# Substitutions in a nanobody directed at yeast SDC25

The target is the N-terminal Ras-GEF domain of the guanine nucleotide exchange factor SDC25 from Saccharomyces cerevisiae.

Target sequence: GPIVRIKGGSKHALISYLTDNEKKDLFFNITFLITFRSIFTTTEFLSYLISQYNLDPPEDLCFEEYNEWVTKKLIPVKCRVVEIMTTFFKQYWFPGYDEPDLATLNLDYFAQVAIKENITGSVELLKEVNQKF

Starting nanobody, numbered sequentially rather than by an antibody scheme: EVQLVESGGGLVQAGGSLRLFCAASGFTVSDYAMAWLRQAPGKRREWVALIPIDGRLHYAKSVKDRFTISRDNAKNTVSLQMNSLKPEDTAIYFCAKYEIIDGTLYSSWGQGTQVTVSS

Modelled complex:
Amino acid sequence: GPIVRIKGGSKHALISYLTDNEKKDLFFNITFLITFRSIFTTTEFLSYLISQYNLDPPEDLCFEEYNEWVTKKLIPVKCRVVEIMTTFFKQYWFPGYDEPDLATLNLDYFAQVAIKENITGSVELLKEVNQKF
Amino acid sequence: EVQLVESGGGLVQAGGSLRLFCAASGFTVSDYAMAWLRQAPGKRREWVALIPIDGRLHYAKSVKDRFTISRDNAKNTVSLQMNSLKPEDTAIYFCAKYEIIDGTLYSSWGQGTQVTVSS
């Protein structure tokens, strides 16, 4: 499909769309992973994914509403971030081009947090991160 | 054996301060999202503050800027500093551990500690 020019703040909207489990658009996902470098640096892309993993809750939730929101929204988003990041390292990583300073991103620590939280695919993510560095 | 023991509650005048403590055993507090909950008589249980494994602290709107959640990994404890206390803060306060199992959030909490704020 046509490439839309991205204005400031729209980078967050793109990552939000990419990580929305209820609107999973596989064609968009593949197209994004092929083309994102025209919009994001690799470090910037990974930073936005890490930030999205910790999606903020809606305001004014009671205990039951918060728990439901976490199960129905936050956990699926966390799973989606892990899946996208893993797919990136497995299939869309360009050696020699995509070697951001991972010490500043602390990706192995991020993967270990995801493992502690029992997020699906997090062990595979840690393996992929460790294999690249 | 997993245990959560809350302490530090008591009677305090409106405008005063209290610090609650949660001692954890059988697990490491830095490996889980931890929270403070409270329940006043005749009211539903509400979450008060959350400290995730990594990331931004979260507070209920009614306590934001008055309460601070913190974690001491060396002592394996979670604390809640409560300032500018109001009578509506009167409740039993519980320390909670969150855990994700098969994509579902589960919580467990201790016996609680009573906080009573007099006018």

All structures and binding changes described here are computed predictions, not laboratory measurements.

## CDR2 and a CDR3 contact

Round 1 makes the substitution Gly55His in CDR2 of the starting nanobody, our initial template. Of the two, template and variant, the better predicted binder is the template. Gly55 has no consistent contact with the target, and histidine only grazes target Tyr109. Binder Arg56 gains contact with target Asn54, but binder Asp54 loses its packing on target Tyr109 and Val113, as does binder His58 on target Asp56. A side chain here may disturb a turn that suits flexible glycine.

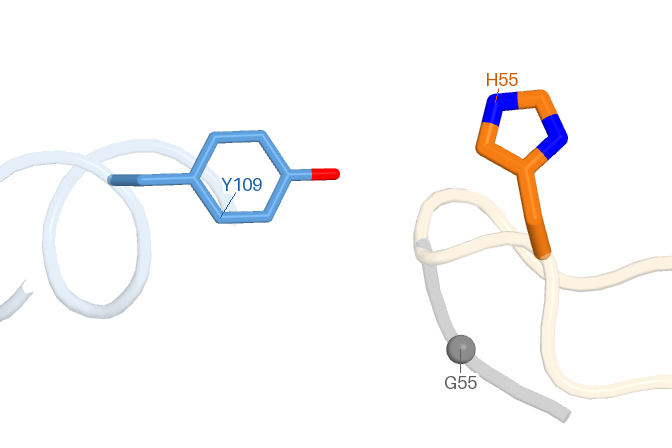
Gly55His near target Tyr109, with the old binder laid onto the new pose, the old side chain gray, the new one orange and the target blue. Each close-up shows one of several predicted models, with close polar atoms joined by dashes; a bond that most other predictions lack is treated as absent in the text.

Round 2 combines Arg56His in CDR2 with Ile100Asp in CDR3. Set against the template, the variant is predicted to bind far more weakly. In the template, Arg56 forms a salt bridge with target Asp56, while Ile100 rests on target Ile75 and makes a backbone hydrogen bond to target Asn118. The variant cannot be placed reliably, so its contacts are unknown. Losing the positive charge, replacing a hydrophobic group with a carboxylate, or both could be responsible.

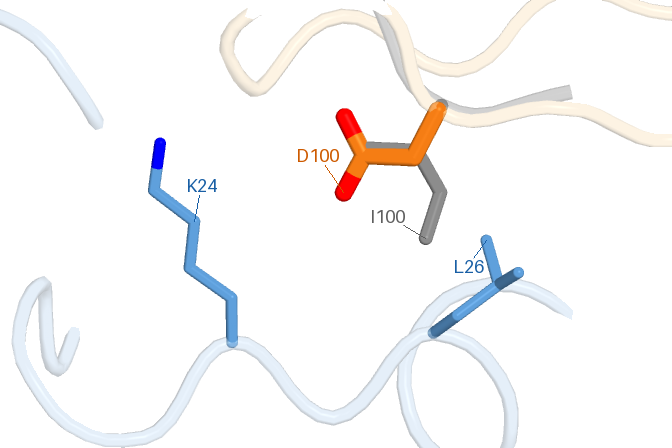
Ile100Asp with target Lys24 and Leu26, the old binder laid onto the new pose.

Round 3 tests His58Lys in CDR2. With lysine, the modelled complex seems more tightly bound, and the variant becomes the template. Histidine lies against target Asp56 and Pro57, whereas lysine forms a salt bridge with that aspartate. Binder Lys61 also pairs with target Glu59, although binder Arg56 gives up its salt bridge and binder Trp47 its hydrogen bond to the backbone of target Leu61. In this template, a flexible, fully charged side chain may suit the acidic target loop better than a mostly neutral ring.

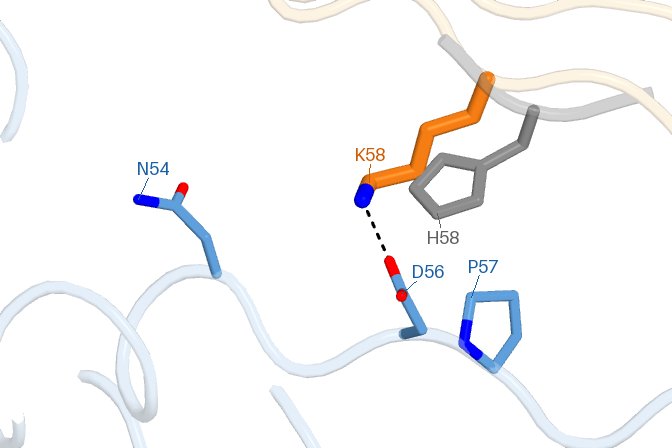
His58Lys beside target Asn54, Asp56 and Pro57.

## The CDR1 edge and the aromatic patch

Round 4 introduces Ser30Gly in CDR1. In the prediction it appears neutral, so the template stands. Serine only brushes target Lys116, and glycine makes no lasting contact. Elsewhere, gains and losses seem to offset each other: binder Trp47 gains packing on target Leu61, for example, while binder Tyr98 loses its hydrogen bond to target Asn67.

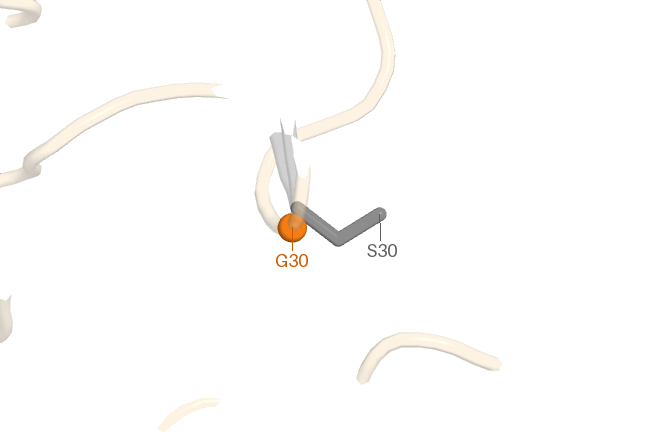
Ser30Gly, with no target residue close enough to be drawn.

Round 5 pairs Tyr98Leu with Ser107Ala, both in CDR3. The variant is expected to bind about equally well, and is not carried forward. Tyr98 lies against target Phe63 and Tyr66 and hydrogen-bonds to target Asn67; leucine keeps none of this. Ser107 only skims target Phe63 and Asn67, whereas alanine settles against the phenylalanine ring. A gain may be cancelling a loss, or both changes may matter little.

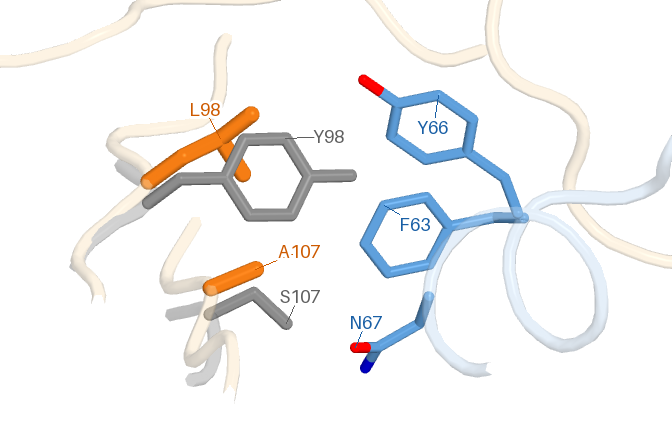
Tyr98Leu and Ser107Ala with target Phe63, Tyr66 and Asn67.

## CDR3 against the target helix

Round 6 places Leu105Trp in CDR3. Between variant and template, the better predicted binder is the template, by a wide margin. Leu105 nestles against Asn67 and Val70 on a target helix and makes a backbone hydrogen bond to target Thr71. Tryptophan yields no trustworthy binding arrangement. Its indole may be too large for the site, though there are no contacts to confirm this.

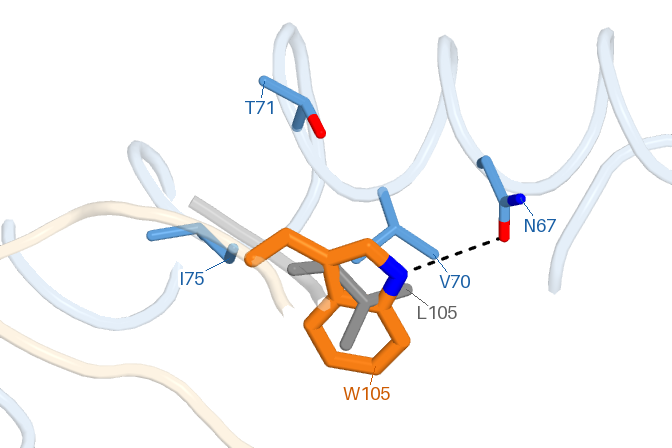
Leu105Trp with target Asn67, Val70, Thr71 and Ile75.

Round 7 tries Leu105Pro. Compared with the template, the variant is computed to bind far more weakly. Proline still touches target Val70, but the packing on target Asn67 and the backbone hydrogen bond to target Thr71 disappear. Binder Asp54 also slips away from target Tyr109 and Val113. Proline lacks an amide hydrogen and restricts the backbone, which may compound the loss of leucine's side chain.

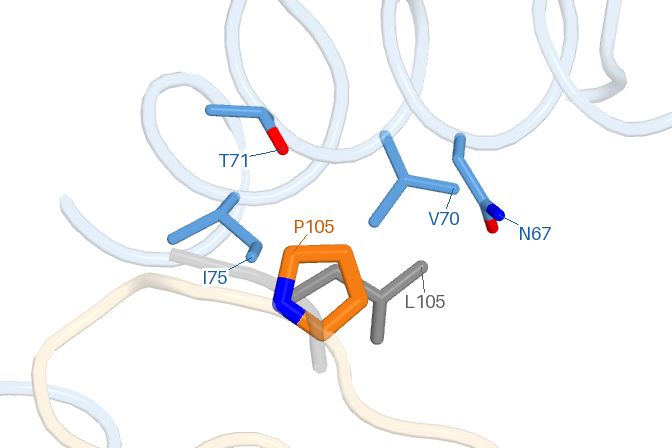
Leu105Pro with target Asn67, Val70, Thr71 and Ile75.

Round 8 makes the substitution Leu105Ser. With serine, the modelled complex seems much more loosely bound. The contact with target Val70 and the backbone hydrogen bond to target Thr71 survive, but target Asn67 loses both its packing against this position and its hydrogen bond from binder Tyr98. The backbone bond is apparently insufficient without leucine's nonpolar bulk covering the helix.

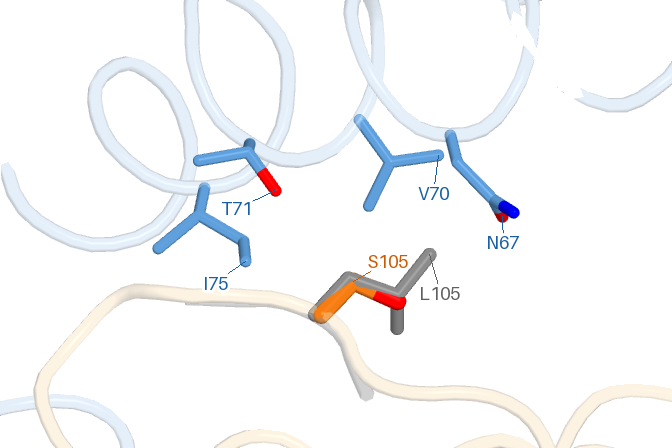
Leu105Ser with target Asn67, Val70, Thr71 and Ile75.

Round 9 joins Leu105Asp to Ser107Ala. According to the prediction, the pair appears to compromise binding severely. Asp105 touches target Val70 and makes backbone hydrogen bonds to target Asn67 and Thr71, but lacks leucine's packing on that asparagine. Ala107 again meets target Phe63, while binder Lys61 loses its salt bridge and binder Tyr98 its hydrogen bond. Given the other results at position 105, the likely cause is aspartate, which is costly to remove from water, although it is not tested alone.

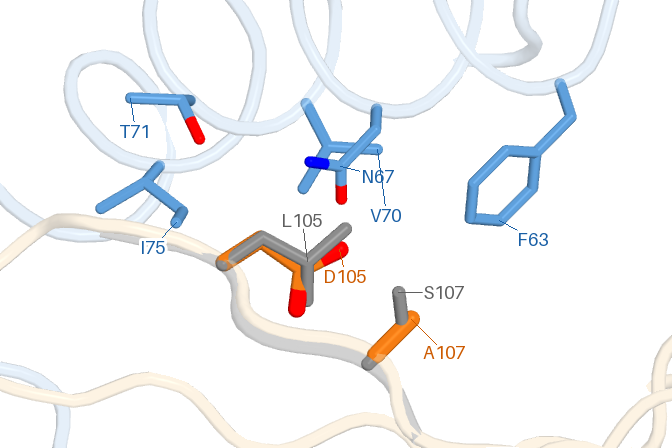
Leu105Asp and Ser107Ala with target Phe63, Asn67, Val70, Thr71 and Ile75.

## The target surface from Phe63 to Ile75

Round 10 combines Pro52Tyr in CDR2 with Ser107Ala. The variant probably binds better, as modelled, and both substitutions enter the template. Pro52 has no regular partner, while tyrosine just reaches target Tyr66. Alanine turns serine's glancing contact with target Phe63 into packing, as suits a methyl group beside an aromatic ring. Binder Arg56 gains a hydrogen bond to target Asn54, and binder Asp54 loses touch with target Val113. Neither substitution is tested alone, so the credit belongs to the pair.

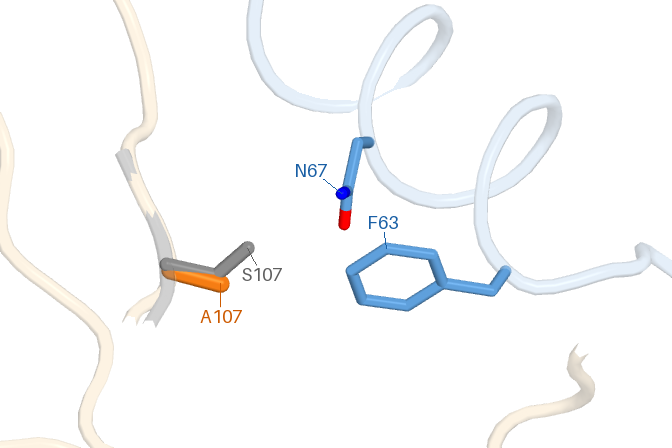
Ser107Ala beside target Phe63 and Asn67.

Round 11 introduces Ile100Arg in CDR3. Of the two designs, the template is by far the better predicted binder. Isoleucine supplies packing on target Ile75 and a backbone hydrogen bond to target Asn118; with arginine, the nanobody has no dependable position on the target. Together with round 2, this suggests that the site disfavors charge of either sign, although only arginine is tested by itself.

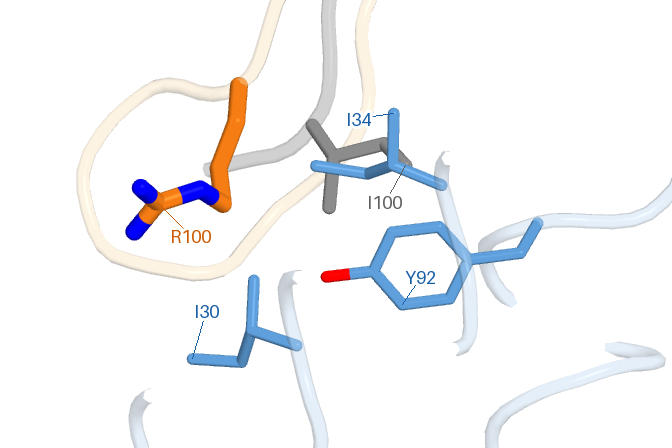
Ile100Arg with target Ile30, Ile34 and Tyr92, the old binder laid onto the new pose.

Round 12 tests Leu105Tyr. Against the template, the variant is predicted to bind more weakly. Tyrosine retains the contact with target Val70 and the backbone hydrogen bond to target Thr71, but leans on target Tyr66 in place of Asn67. Binder Leu50 and Tyr52 also engage target Tyr66, while binder Tyr98 loses its packing there and on target Phe63. The ring may supply some of leucine's nonpolar surface at the price of displacing a neighbor.

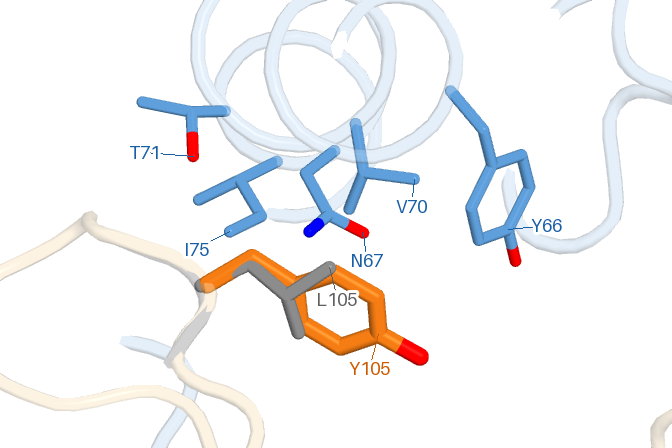
Leu105Tyr with target Tyr66, Asn67, Val70, Thr71 and Ile75.

## The tip of CDR3

Round 13 makes the substitution Thr104Ala. With alanine, the modelled complex seems just as tightly bound, and the template is unchanged. Threonine rests on target Thr71, whereas alanine only grazes target Thr71 and Ile75. Either the threonine contact contributes little, or new packing elsewhere, including binder Leu105 on target Tyr66, makes up for it.

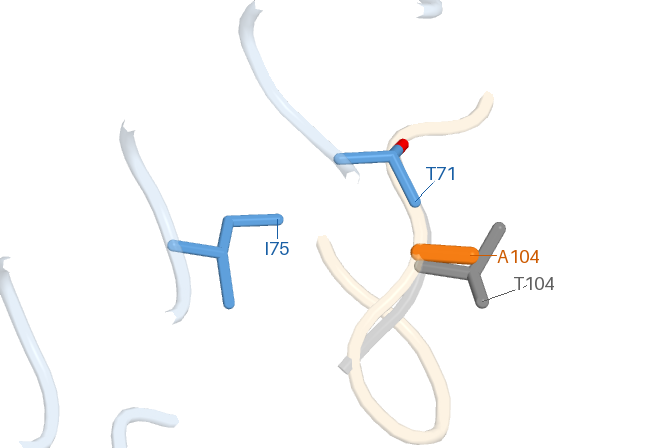
Thr104Ala beside target Thr71 and Ile75.

Round 14 tries Ile101Val. The substitution appears neutral for predicted binding and is not kept. Neither side chain holds a contact with the target, so shortening this residue by one carbon presumably takes nothing from the interface.

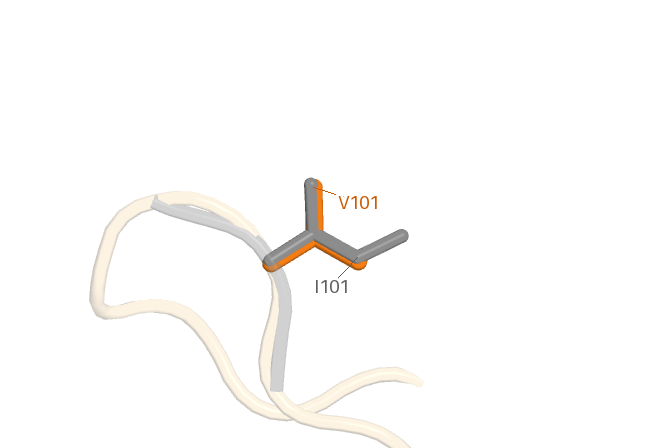
Ile101Val, with no target residue close enough to be drawn.

Round 15 introduces Thr104Ile. The variant is expected to bind about as well as the template, which keeps threonine. Both branched side chains lie against target Thr71, and new contacts from binder Leu50 and Tyr52 to target Tyr66 bring no evident benefit. Since alanine also serves, position 104 seems to need neither a hydroxyl group nor much bulk.

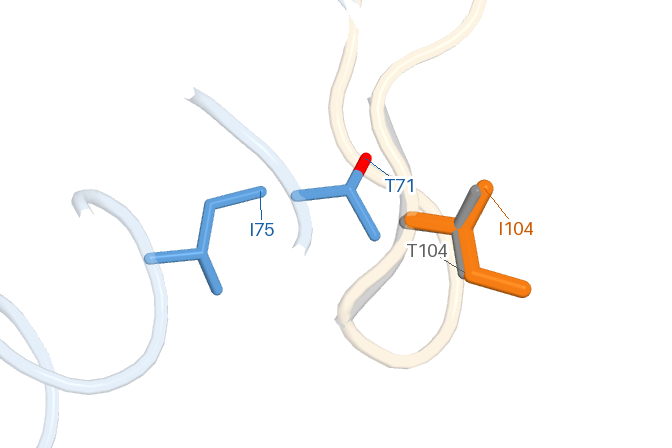
Thr104Ile beside target Thr71 and Ile75.

Round 16 pairs Lys58His in CDR2 with Gly103Leu in CDR3. Of template and variant, neither is the better predicted binder, so the template stays. Histidine trades the salt bridge with target Asp56 for packing on that residue and target Pro57. Gly103 only skims target Thr71 and Ile75, whereas leucine lies against target Ile75 and Cys79. This hydrophobic contact may repay the lost salt bridge, or both effects may be small.

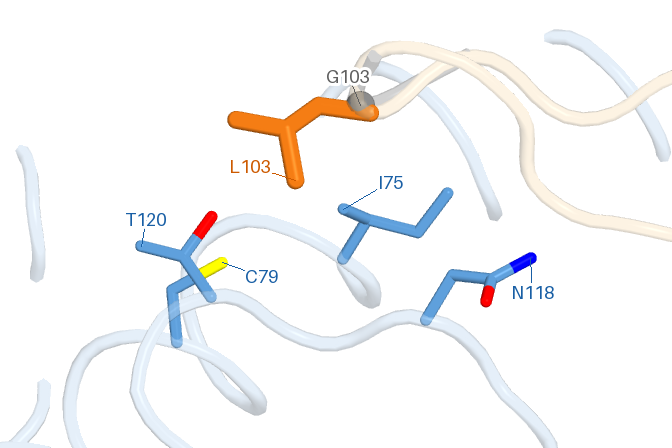
Gly103Leu with target Ile75, Cys79, Asn118 and Thr120.

## Polar contacts of CDR1 and CDR2

Round 17 tests Arg56Gln in CDR2. Relative to the template, the variant is computed to bind far more weakly. Arginine both lies against target Asn54 and hydrogen-bonds to it; glutamine keeps only the packing. Binder Trp47 and Tyr52 gain contacts, but binder Tyr98 loses its packing on target Tyr66, as does binder Thr104 on target Thr71. Arginine's reach and positive charge beside the acidic target loop may both matter, which would also fit round 2.

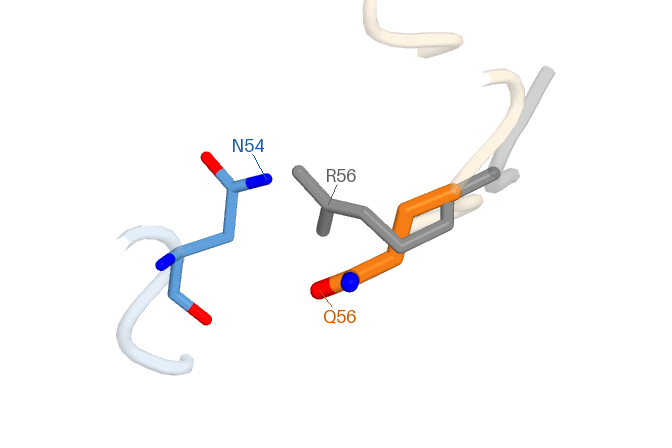
Arg56Gln beside target Asn54.

Round 18 places Ala33Gln in CDR1. With glutamine, the modelled complex seems more tightly bound, and the variant becomes the template. Alanine makes no sustained contact, but the longer glutamine hydrogen-bonds to target Tyr66, and binder Leu50 gains packing on the same residue. The Leu50 contact also arises in rounds 12, 15 and 16 without improvement, so glutamine's own bond is the likelier explanation.

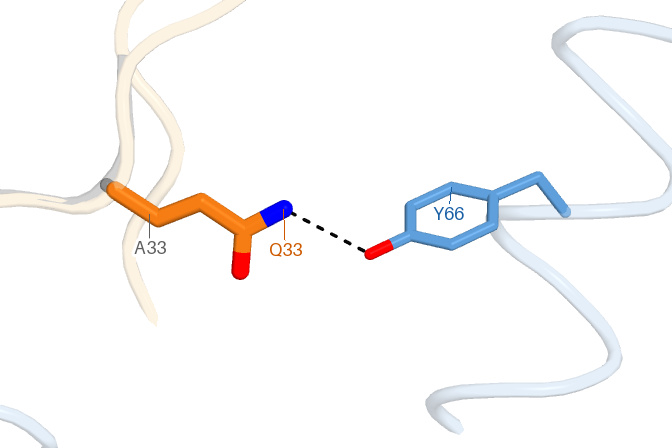
Ala33Gln beside target Tyr66.

Round 19 combines Ser30Gly with Lys58His. In the prediction the pair appears neutral, and is not adopted. Glycine drops serine's faint contact with target Lys116. Histidine again exchanges the salt bridge for packing on target Asp56 and Pro57, and binder Trp47 also meets that proline. The advantage of lysine in round 3 therefore seems to depend on the surrounding sequence; the contacts do not clearly explain why.

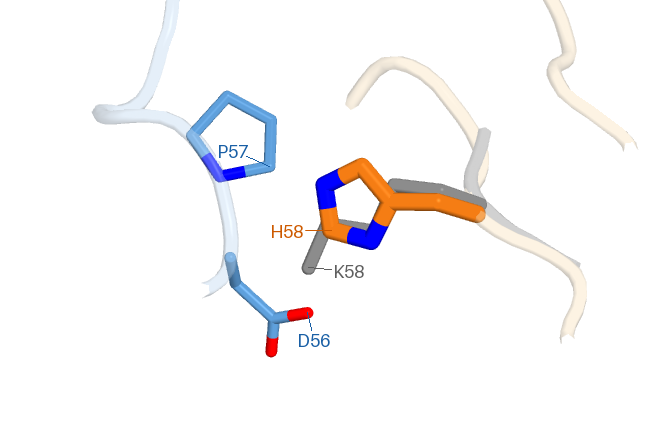
Lys58His beside target Asp56 and Pro57.

## The whole interface

The best design is the template from round 18. It carries Ala33Gln, Pro52Tyr, His58Lys and Ser107Ala, and is predicted to bind far better than the starting nanobody, with a confidently modelled interface.

Final sequence: EVQLVESGGGLVQAGGSLRLFCAASGFTVSDYQMAWLRQAPGKRREWVALIYIDGRLKYAKSVKDRFTISRDNAKNTVSLQMNSLKPEDTAIYFCAKYEIIDGTLYASWGQGTQVTVSS

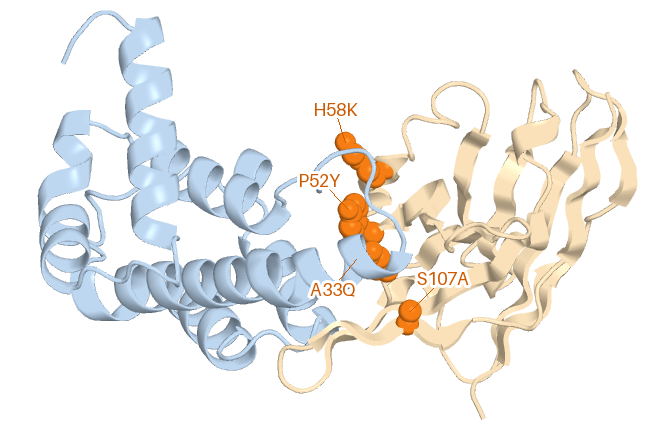
The whole final complex, with the target pale blue, the binder pale orange and the side chains that differ from the start as orange spheres.

The predictions favor a binder that covers the target's helical surface with medium-sized aliphatic side chains: Leu105 against target Asn67 and Val70, and Ile100 against target Ile75 and Glu117. At the aromatic patch, they favor Gln33 as a hydrogen-bonding partner for target Tyr66, along with the binder pair Tyr52 and Ala107. Framework residues Leu37, Arg45 and Trp109 surround target Phe63, and binder Asp31 and Ile53 meet the target helix bearing Lys116, although none of these is varied.

Beside the target's acidic loop, the predictions favor long, positively charged side chains, strongly for arginine at binder position 56 and less consistently for lysine at 58. Binder positions 30, 101 and 104 tolerate the substitutions tried. The changes to avoid, on these predictions, are histidine in place of Gly55, loss of Arg56, a charge at position 100, and a small polar, acidic, aromatic or proline residue in place of Leu105.